User: How can a nanobody grip a mostly helical surface where greasy methionines and leucines lie among acidic side chains that are costly to strip of water? The target is an ATPase with chaperone activity from Burkholderiales, possibly just one domain of it.

Target sequence: MNDSITLPASFVSLYQPEGRTRPELPLREIAERHELCEDMAQMLAEPARALPLALGITEADVLERMHAVAGADDTGLSPAEATWVVRRLAELLGWPDPGA

Starting nanobody: EVQLVESGGGVVQPGGSLRLSCAASGFTFSDYWMHWVRQAPGKGPEWVSSINQDGDKTLYADSVKGRFTISRDNSKNTLYLQMNSLRPEDTALYYCARTPINIALLGTGKNYFSYSSQGTLVTVSS

Folding the sequences together gives this model.
Amino acid sequence: MNDSITLPASFVSLYQPEGRTRPELPLREIAERHELCEDMAQMLAEPARALPLALGITEADVLERMHAVAGADDTGLSPAEATWVVRRLAELLGWPDPGA
Amino acid sequence: EVQLVESGGGVVQPGGSLRLSCAASGFTFSDYWMHWVRQAPGKGPEWVSSINQDGDKTLYADSVKGRFTISRDNSKNTLYLQMNSLRPEDTALYYCARTPINIALLGTGKNYFSYSSQGTLVTVSS
């Protein structure tokens, strides 16, 4: 149960090794990573909403491009964090979740 | 709470210099690209300069290249703008902003900055 920090379980689970309940990082550090990833998803929402019309591509195509942006080396995000960003982005846009 | 507080503005004659500071708190400063944006009276926001997380990549608008220098000190959570050879057209309210990525990677050229601070006013006049 969350006591003082509002972190989605989906995000906290990125730092839990398979078969374990305790995350690999202190909760404060996970919160800092969450803020970065949430900011990235929020920032990407406006450009992503514009691209289907501007480029004549699908929402799924846009999310694939945004996954590449989030996963670029200079973002400092792990592959798991980049995937979370794209799924959060889809949620913010009201688009189908690209993963299950 | 995320806070960005600008300072160092003032009134200066053309050809003069000023050094702006932006004190950051409430977030991991070294995780973000930092930017200076200015807004002249009656105009929309204009991007001025950007610096990456480590400070080893800097970008400048053509109008300020060679005159302005962006820098950061991650140990002090502070962003700087050294402004030299100031001109009347540099008169503006200057803001700092953060982004998680280099905005050029988005490929749209749009200004995606969000401002929650008052900025610092630079006035260049005789």
């Amino acid at each position: 149960m969350n006591d003082s920090i509002t972190l989605p379980a989906s995000f906290v689970s990125l730092y839990q090794p398979e078969g374990r309940t305790r995350p690999e990082l202190p909760l404060r550090e996970i919160a800092e990573r969450h803020e970065l990833c949430e900011d990235m998803a929020q920032m990407l929402a406006e450009p992503a909403r514009a691209l289907p019309l501007a480029l004549g591509i699908t929402e799924a195509d846009v999310l694939e491009r945004m996954h590449a942006v989030a996963g670029a080396d200079d973002t400092g995000l792990s592959p798991a964090e980049a995937t979370w960003v794209v799924r959060r982005l889809a949620e913010l846009l009201g688009w189908p979740d690209p993963g299950a | 709470e995320v806070q960005l507080v600008e300072s160092g503005g003032g009134v200066v004659q053309p050809g003069g210099s000023l050094r702006l500071s932006c004190a950051a708190s409430g977030f991991t400063f070294s995780d973000y690209w930092m930017h200076w944006v200015r807004q002249a009276p009656g105009k929309g926001p204009e991007w001025v300069s950007s610096i990456n997380q480590d400070g080893d990549k800097t970008l400048y608008a053509d109008s300020v290249k060679g005159r302005f220098t962006i820098s950061r000190d991650n140990s002090k959570n502070t962003l700087y703008l050294q402004m030299n050879s100031l001109r009347p057209e540099d008169t503006a309210l200057y803001y700092c902003a953060r982004t998680p990525i280099n905005i050029a990677l988005l490929g749209t050229g749009k200004n995606y900055f969000s401002y929650s601070s008052q900025g610092t006013l630079v006035t260049v006049s005789s």

Expert: In principle, it has to cover the nonpolar groups while leaving the carboxylates with water or a polar partner. Every structure and binding outcome here comes from computation, not measurement. Numbering runs sequentially along each chain, not by an antibody scheme, and each trial modifies the baseline, meaning the best design so far.

User: What does R98S do to the binder?

Expert: Binder Arg98 starts out in salt bridges with target Glu35 and Asp39. Serine comes out behind in the prediction. The variant has no reliable pose, but a short, neutral side chain presumably can neither reach these acids nor offset their charge.

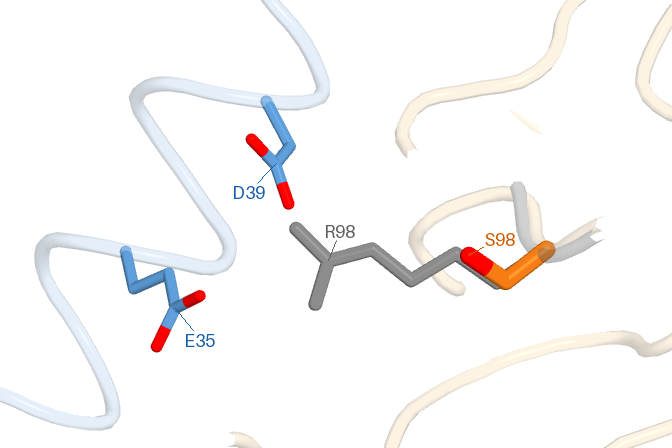
R98S is laid onto the earlier pose beside target Glu35 and Asp39, with the old side chain gray, the new one orange and target residues blue. Each close-up shows one of several predicted models, with close polar atoms joined by dashes; a bond that most other predictions lack is treated as absent in the text.

User: How about I103L?

Expert: Binder Ile103 only grazes target Met43. The calculation puts leucine about level with it, so the baseline stays. The variant cannot be placed with confidence, though exchanging similar side chains at a marginal contact plausibly changes little.

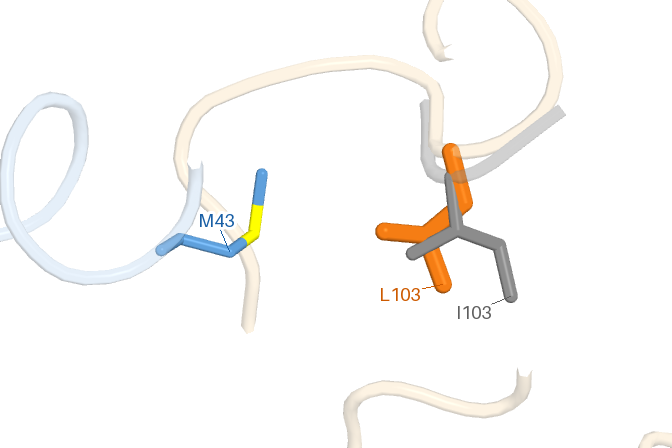
I103L is shown with target Met43.

User: What happens with R98H?

Expert: This again replaces the arginine paired with target Glu35 and Asp39. The calculation disfavors it and offers no dependable pose. Histidine is shorter than arginine and mostly uncharged at neutral pH, so, like serine, it probably lacks the reach and charge these acids call for.

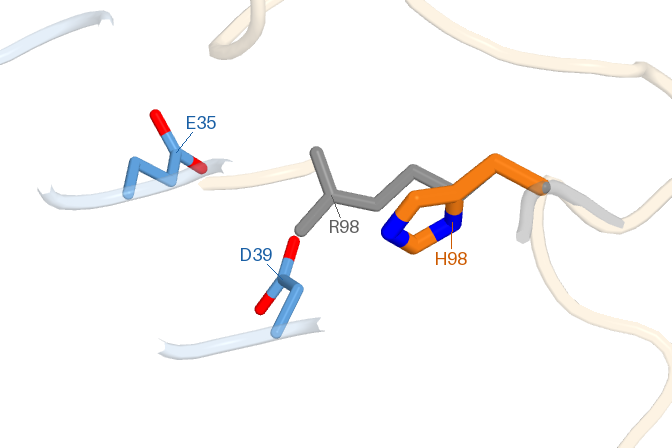
R98H is overlaid on the earlier pose near target Glu35 and Asp39.

User: And P100K/L105Y together?

Expert: Binder Pro100 rests against target Asp39, Met40 and Met43, while binder Leu105 brushes target Val69 and Asp74. The pair comes out behind, with its placement uncertain. Lysine may fit poorly in the proline's partly nonpolar seat, but the substitutions cannot be judged separately.

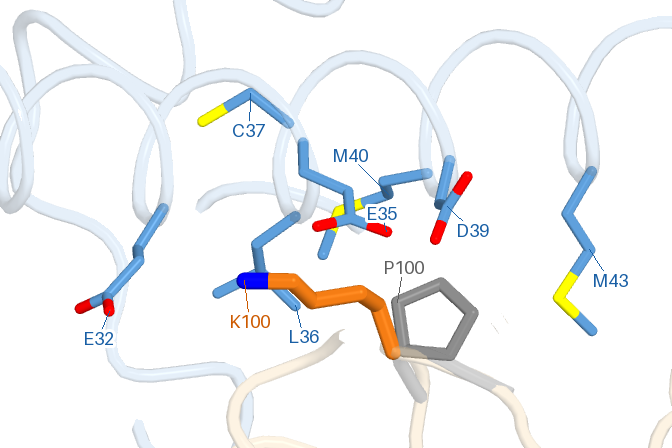
P100K is laid onto the earlier pose among target residues including Asp39, Met40 and Met43.

User: What about Y32P?

Expert: Binder Tyr32 lies against target Leu36 and hydrogen-bonds to target Asp39. Proline is disfavored by the calculation. No trustworthy pose emerges, but proline has neither the aromatic ring nor the hydroxyl, and it may also distort the first binding loop.

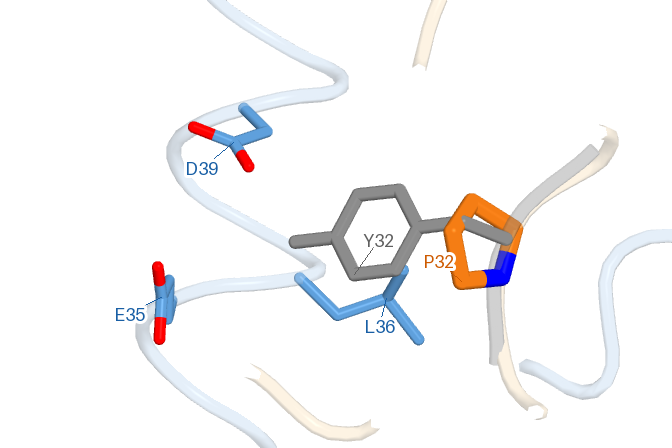
Y32P is overlaid on the earlier pose with target Glu35, Leu36 and Asp39.

User: How does L106V fare?

Expert: Binder Leu106 leans on target Met43. Valine falls behind in the prediction, and its pose is unresolved. It is still hydrophobic, but being shorter and branched nearer the backbone, it may not reach the methionine.

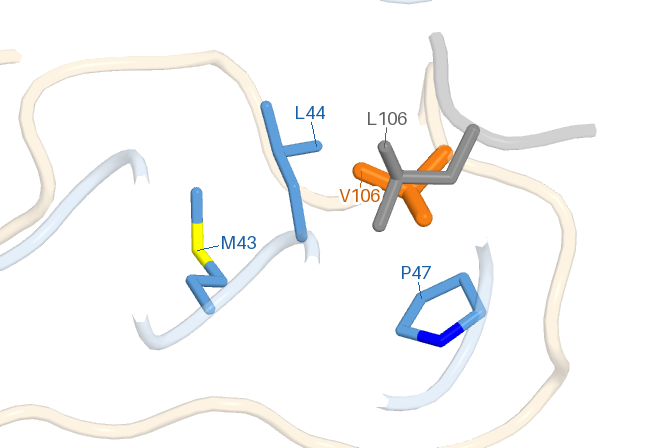
L106V appears with target Met43, Leu44 and Pro47.

User: What comes of G26E/T99G?

Expert: Binder Gly26 lightly touches target Glu35, and binder Thr99 sits against target Met43. The calculation disfavors the combination, without settling on a pose. Glutamate could repel the nearby acid, while glycine could sacrifice packing and loosen the third binding loop. Either might be responsible.

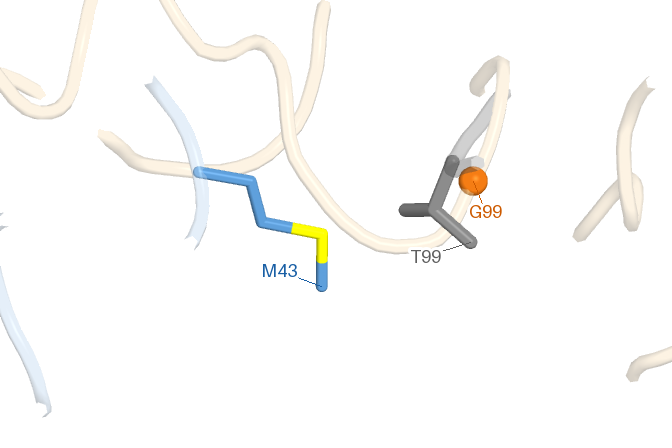
T99G is laid onto the earlier pose beside target Met43.

User: And P100V/T108S?

Expert: Binder Pro100 contacts target Asp39, Met40 and Met43, whereas binder Thr108 just skims target Pro47. This variant comes out behind, leaving the starting design as the baseline. Its geometry is uncertain. Losing proline's backbone constraint is a plausible cause, although the serine may contribute.

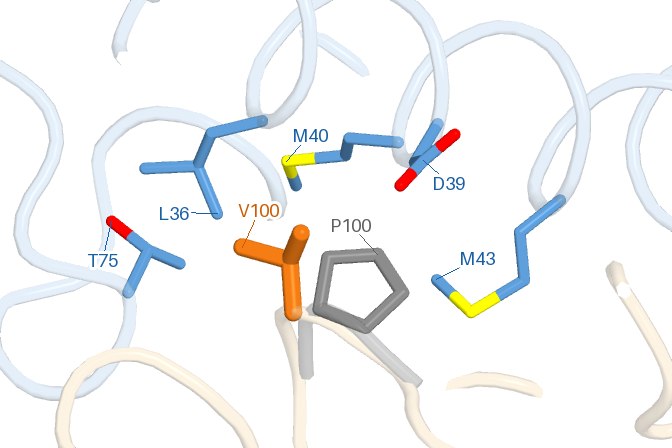
P100V is shown with target Leu36, Asp39, Met40, Met43 and Thr75.

User: What does D31Y/I101L do?

Expert: Binder Asp31 lies against target Leu36, and binder Ile101 against target Met40 and Met43. The pair comes out far ahead in the prediction, and both substitutions enter the baseline.

Tyr31 now spreads across target Glu32, Arg33 and Leu36. Leu101 keeps the methionine contacts and extends to target Leu44 and Thr75. The tyrosine probably offers a broader packing surface while removing a negative charge near an acidic helix, and leucine, which branches farther from the backbone, may fill the nonpolar patch better. This trial cannot divide the credit between them.

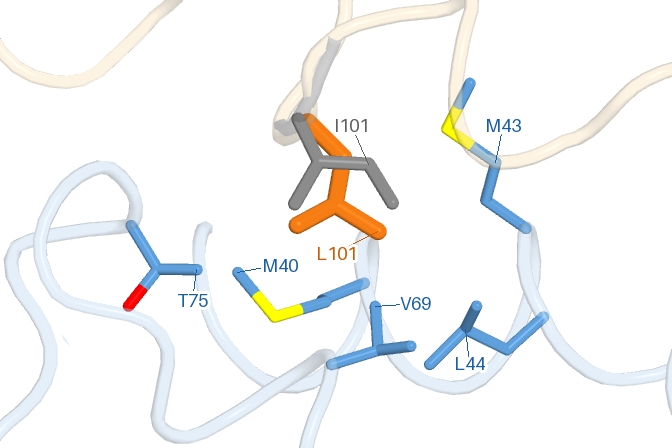
I101L appears among target Met40, Met43, Leu44, Val69 and Thr75.

User: On that baseline, what about Y32V?

Expert: Binder Tyr32 supplies packing against target Leu36 and a hydrogen bond to target Asp39. Valine is strongly disfavored by the calculation. There is no reliable pose to inspect, but a small hydrophobic group seems a poor substitute for a long ring with a polar tip.

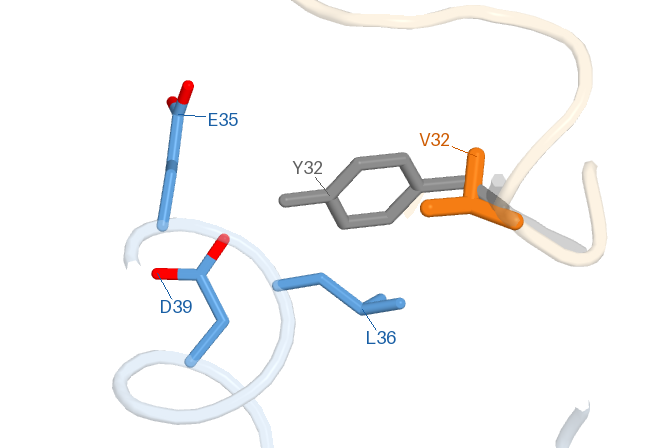
Y32V is overlaid on the earlier pose near target Glu35, Leu36 and Asp39.

User: How does P100I do?

Expert: Here the only change is to the binder proline nestled against target Asp39, Met40 and Met43. Isoleucine lands far behind in the prediction, with no convincing placement. Together with the trials containing lysine and valine, this suggests that proline's compact ring or its hold on the backbone matters more than hydrophobicity alone.

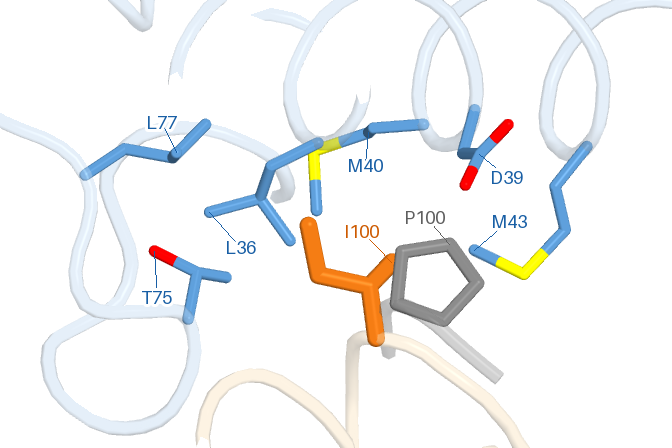
P100I is shown among target residues including Asp39, Met40 and Met43.

User: What about L101V/T108M?

Expert: Binder Leu101 touches target Met40, Met43, Leu44 and Thr75, while binder Thr108 hardly meets target Pro47. The calculation disfavors this pair. Met108 does settle against Pro47, but Val101 keeps only the methionine contacts. The packing gained at the edge apparently fails to make up for the shorter reach at position 101.

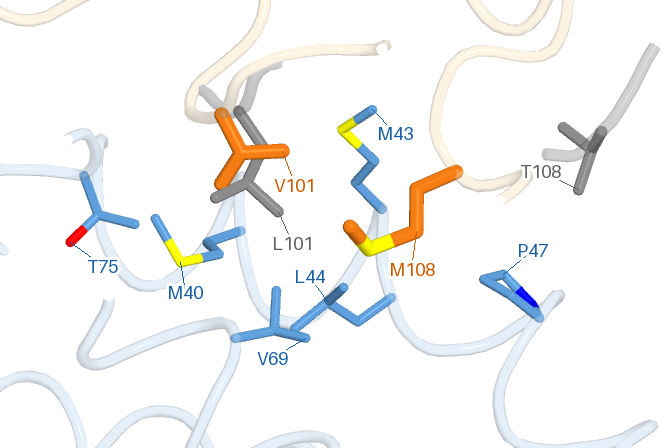
L101V/T108M appears with target Met40, Met43, Leu44, Pro47, Val69 and Thr75.

User: And Y32H/Q53N?

Expert: Binder Tyr32 engages target Leu36 and Asp39, and binder Gln53 hydrogen-bonds to the backbone of target Asp74. The variant comes out far behind, and its pose is uncertain. Both replacements can form hydrogen bonds, but both are shorter and may miss their partners. Their separate effects are unknown.

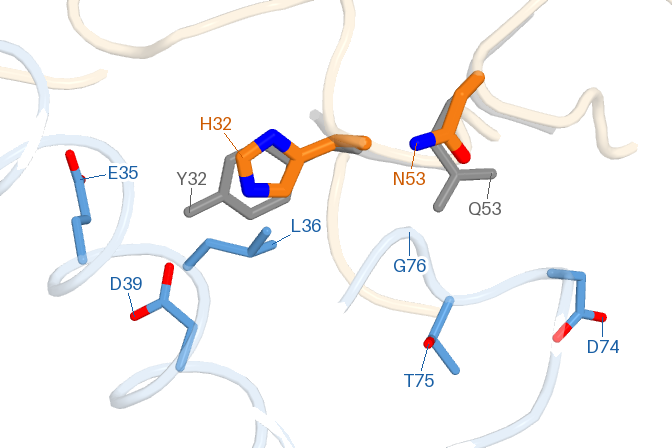
Y32H/Q53N is laid onto the earlier pose near target residues including Leu36, Asp39 and Asp74.

User: What happens with L105R?

Expert: In the current baseline, binder Leu105 has no consistent contact with the target. Arginine is favored by the calculation and is carried forward alongside Tyr31 and Leu101.

Arg105 lies along target Val69 and Ala72 and forms a salt bridge with target Asp74. Binder Trp33 also gains a hydrogen bond to the backbone of that aspartate. Arginine likely suits this spot because its hydrocarbon stem can cover nonpolar groups while its charged tip reaches the acid in the target's loop.

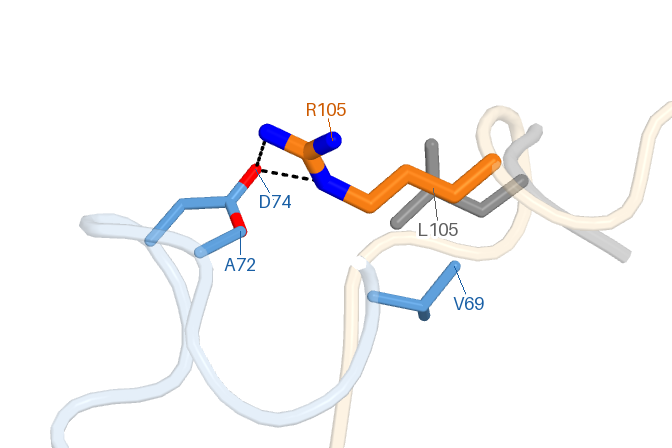
L105R is shown with target Val69, Ala72 and Asp74.

User: How about Y112H?

Expert: Binder Tyr112 rests on target Met43. The prediction is essentially unchanged, so the baseline keeps tyrosine. His112 also contacts Met43, suggesting that a smaller ring can do this job. Elsewhere, a salt bridge between binder Lys110 and target Glu46 disappears, and the contacts do not explain why that costs so little.

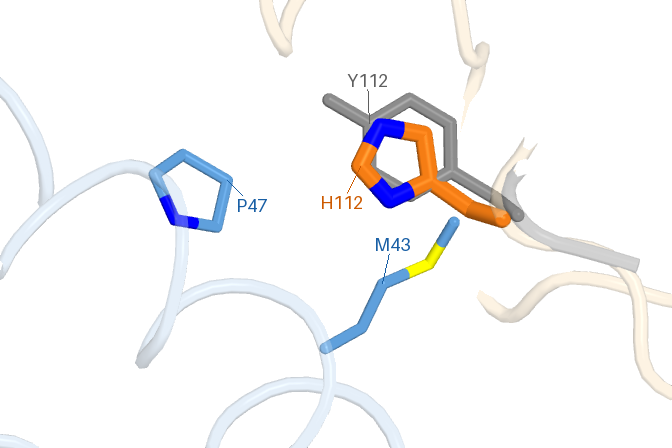
Y112H appears beside target Met43 and Pro47.

User: What does Y32K do?

Expert: Binder Tyr32 now presses against target Leu36 and Asp39, still hydrogen-bonding to the latter. The calculation heavily disfavors lysine.

Lys32 forms salt bridges with target Glu35 and Asp39 and lies against Asp39, but the pose shifts. Binder Tyr31 loses its packing with target Arg33 and Leu36, and binder Trp33 loses its hydrogen bond to the backbone of target Asp74. The new charge pairing seems to come at the expense of the wider fit.

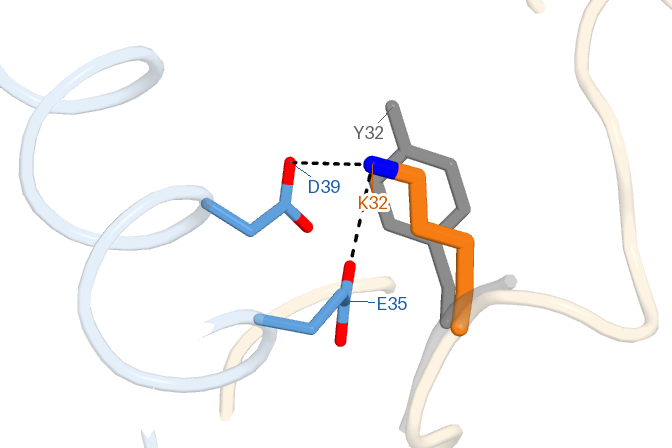
Y32K is shown near target Glu35 and Asp39, with the old binder laid onto the new pose.

User: And L101I/A104P?

Expert: In this baseline, binder Leu101 contacts target Met40, Met43 and Leu44, while binder Ala104 has no lasting target contact. The pair ends up far behind in the prediction. Ile101 retains the methionines but loses Leu44, and Pro104 gains no steady partner. The lost packing echoes valine at position 101, though the proline could also strain the loop.

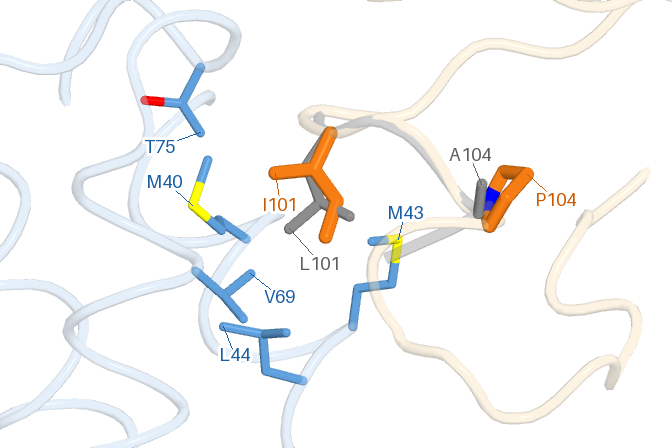
L101I/A104P appears with target Met40, Met43, Leu44, Val69 and Thr75.

User: Which design is best overall?

Expert: The nanobody carrying D31Y/I101L/L105R. It comes out far ahead of the start in the prediction, and its interface is modelled with confidence.

Final sequence: EVQLVESGGGVVQPGGSLRLSCAASGFTFSYYWMHWVRQAPGKGPEWVSSINQDGDKTLYADSVKGRFTISRDNSKNTLYLQMNSLRPEDTALYYCARTPLNIARLGTGKNYFSYSSQGTLVTVSS

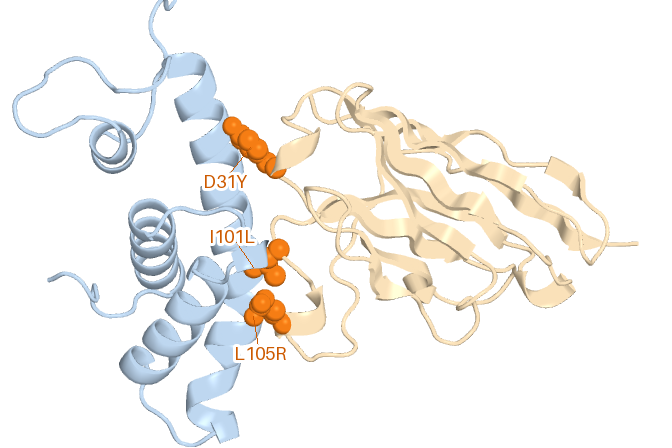
The whole final complex shows the target in pale blue and the binder in pale orange, with the side chains of D31Y/I101L/L105R as orange spheres.

User: So what does this target want from a binder?

Expert: The predictions favor a closely fitted nonpolar center. Binder Thr99, Pro100, Leu101, Leu106 and Tyr112 gather around target Met43. Proline is preferred at 100 and leucine at 106, the leading designs have a leucine at 101 that reaches target Leu44, and 112 accepts either tyrosine or histidine. Nearby, binder Tyr31 and Tyr32 cover target Leu36 with aromatic rings, and Tyr32 adds a hydrogen bond to target Asp39.

Around that center, the predictions favor long, positive side chains at particular places: binder Arg98 for target Glu35 and Asp39, and binder Arg105 for target Asp74. Binder Lys110 pairs with target Glu46, though that link appears less important. Binder Trp33 and Gln53 supply hydrogen bonds to the target backbone at Asp74, with Gln53 also reaching target Thr75.

The calculations argue against shortening binder Arg98 or Leu106, replacing Tyr32 or Pro100, and, less certainly, putting valine or isoleucine at 101. Even on this acidic surface, added positive charge is expected to help binding only where it preserves the surrounding fit.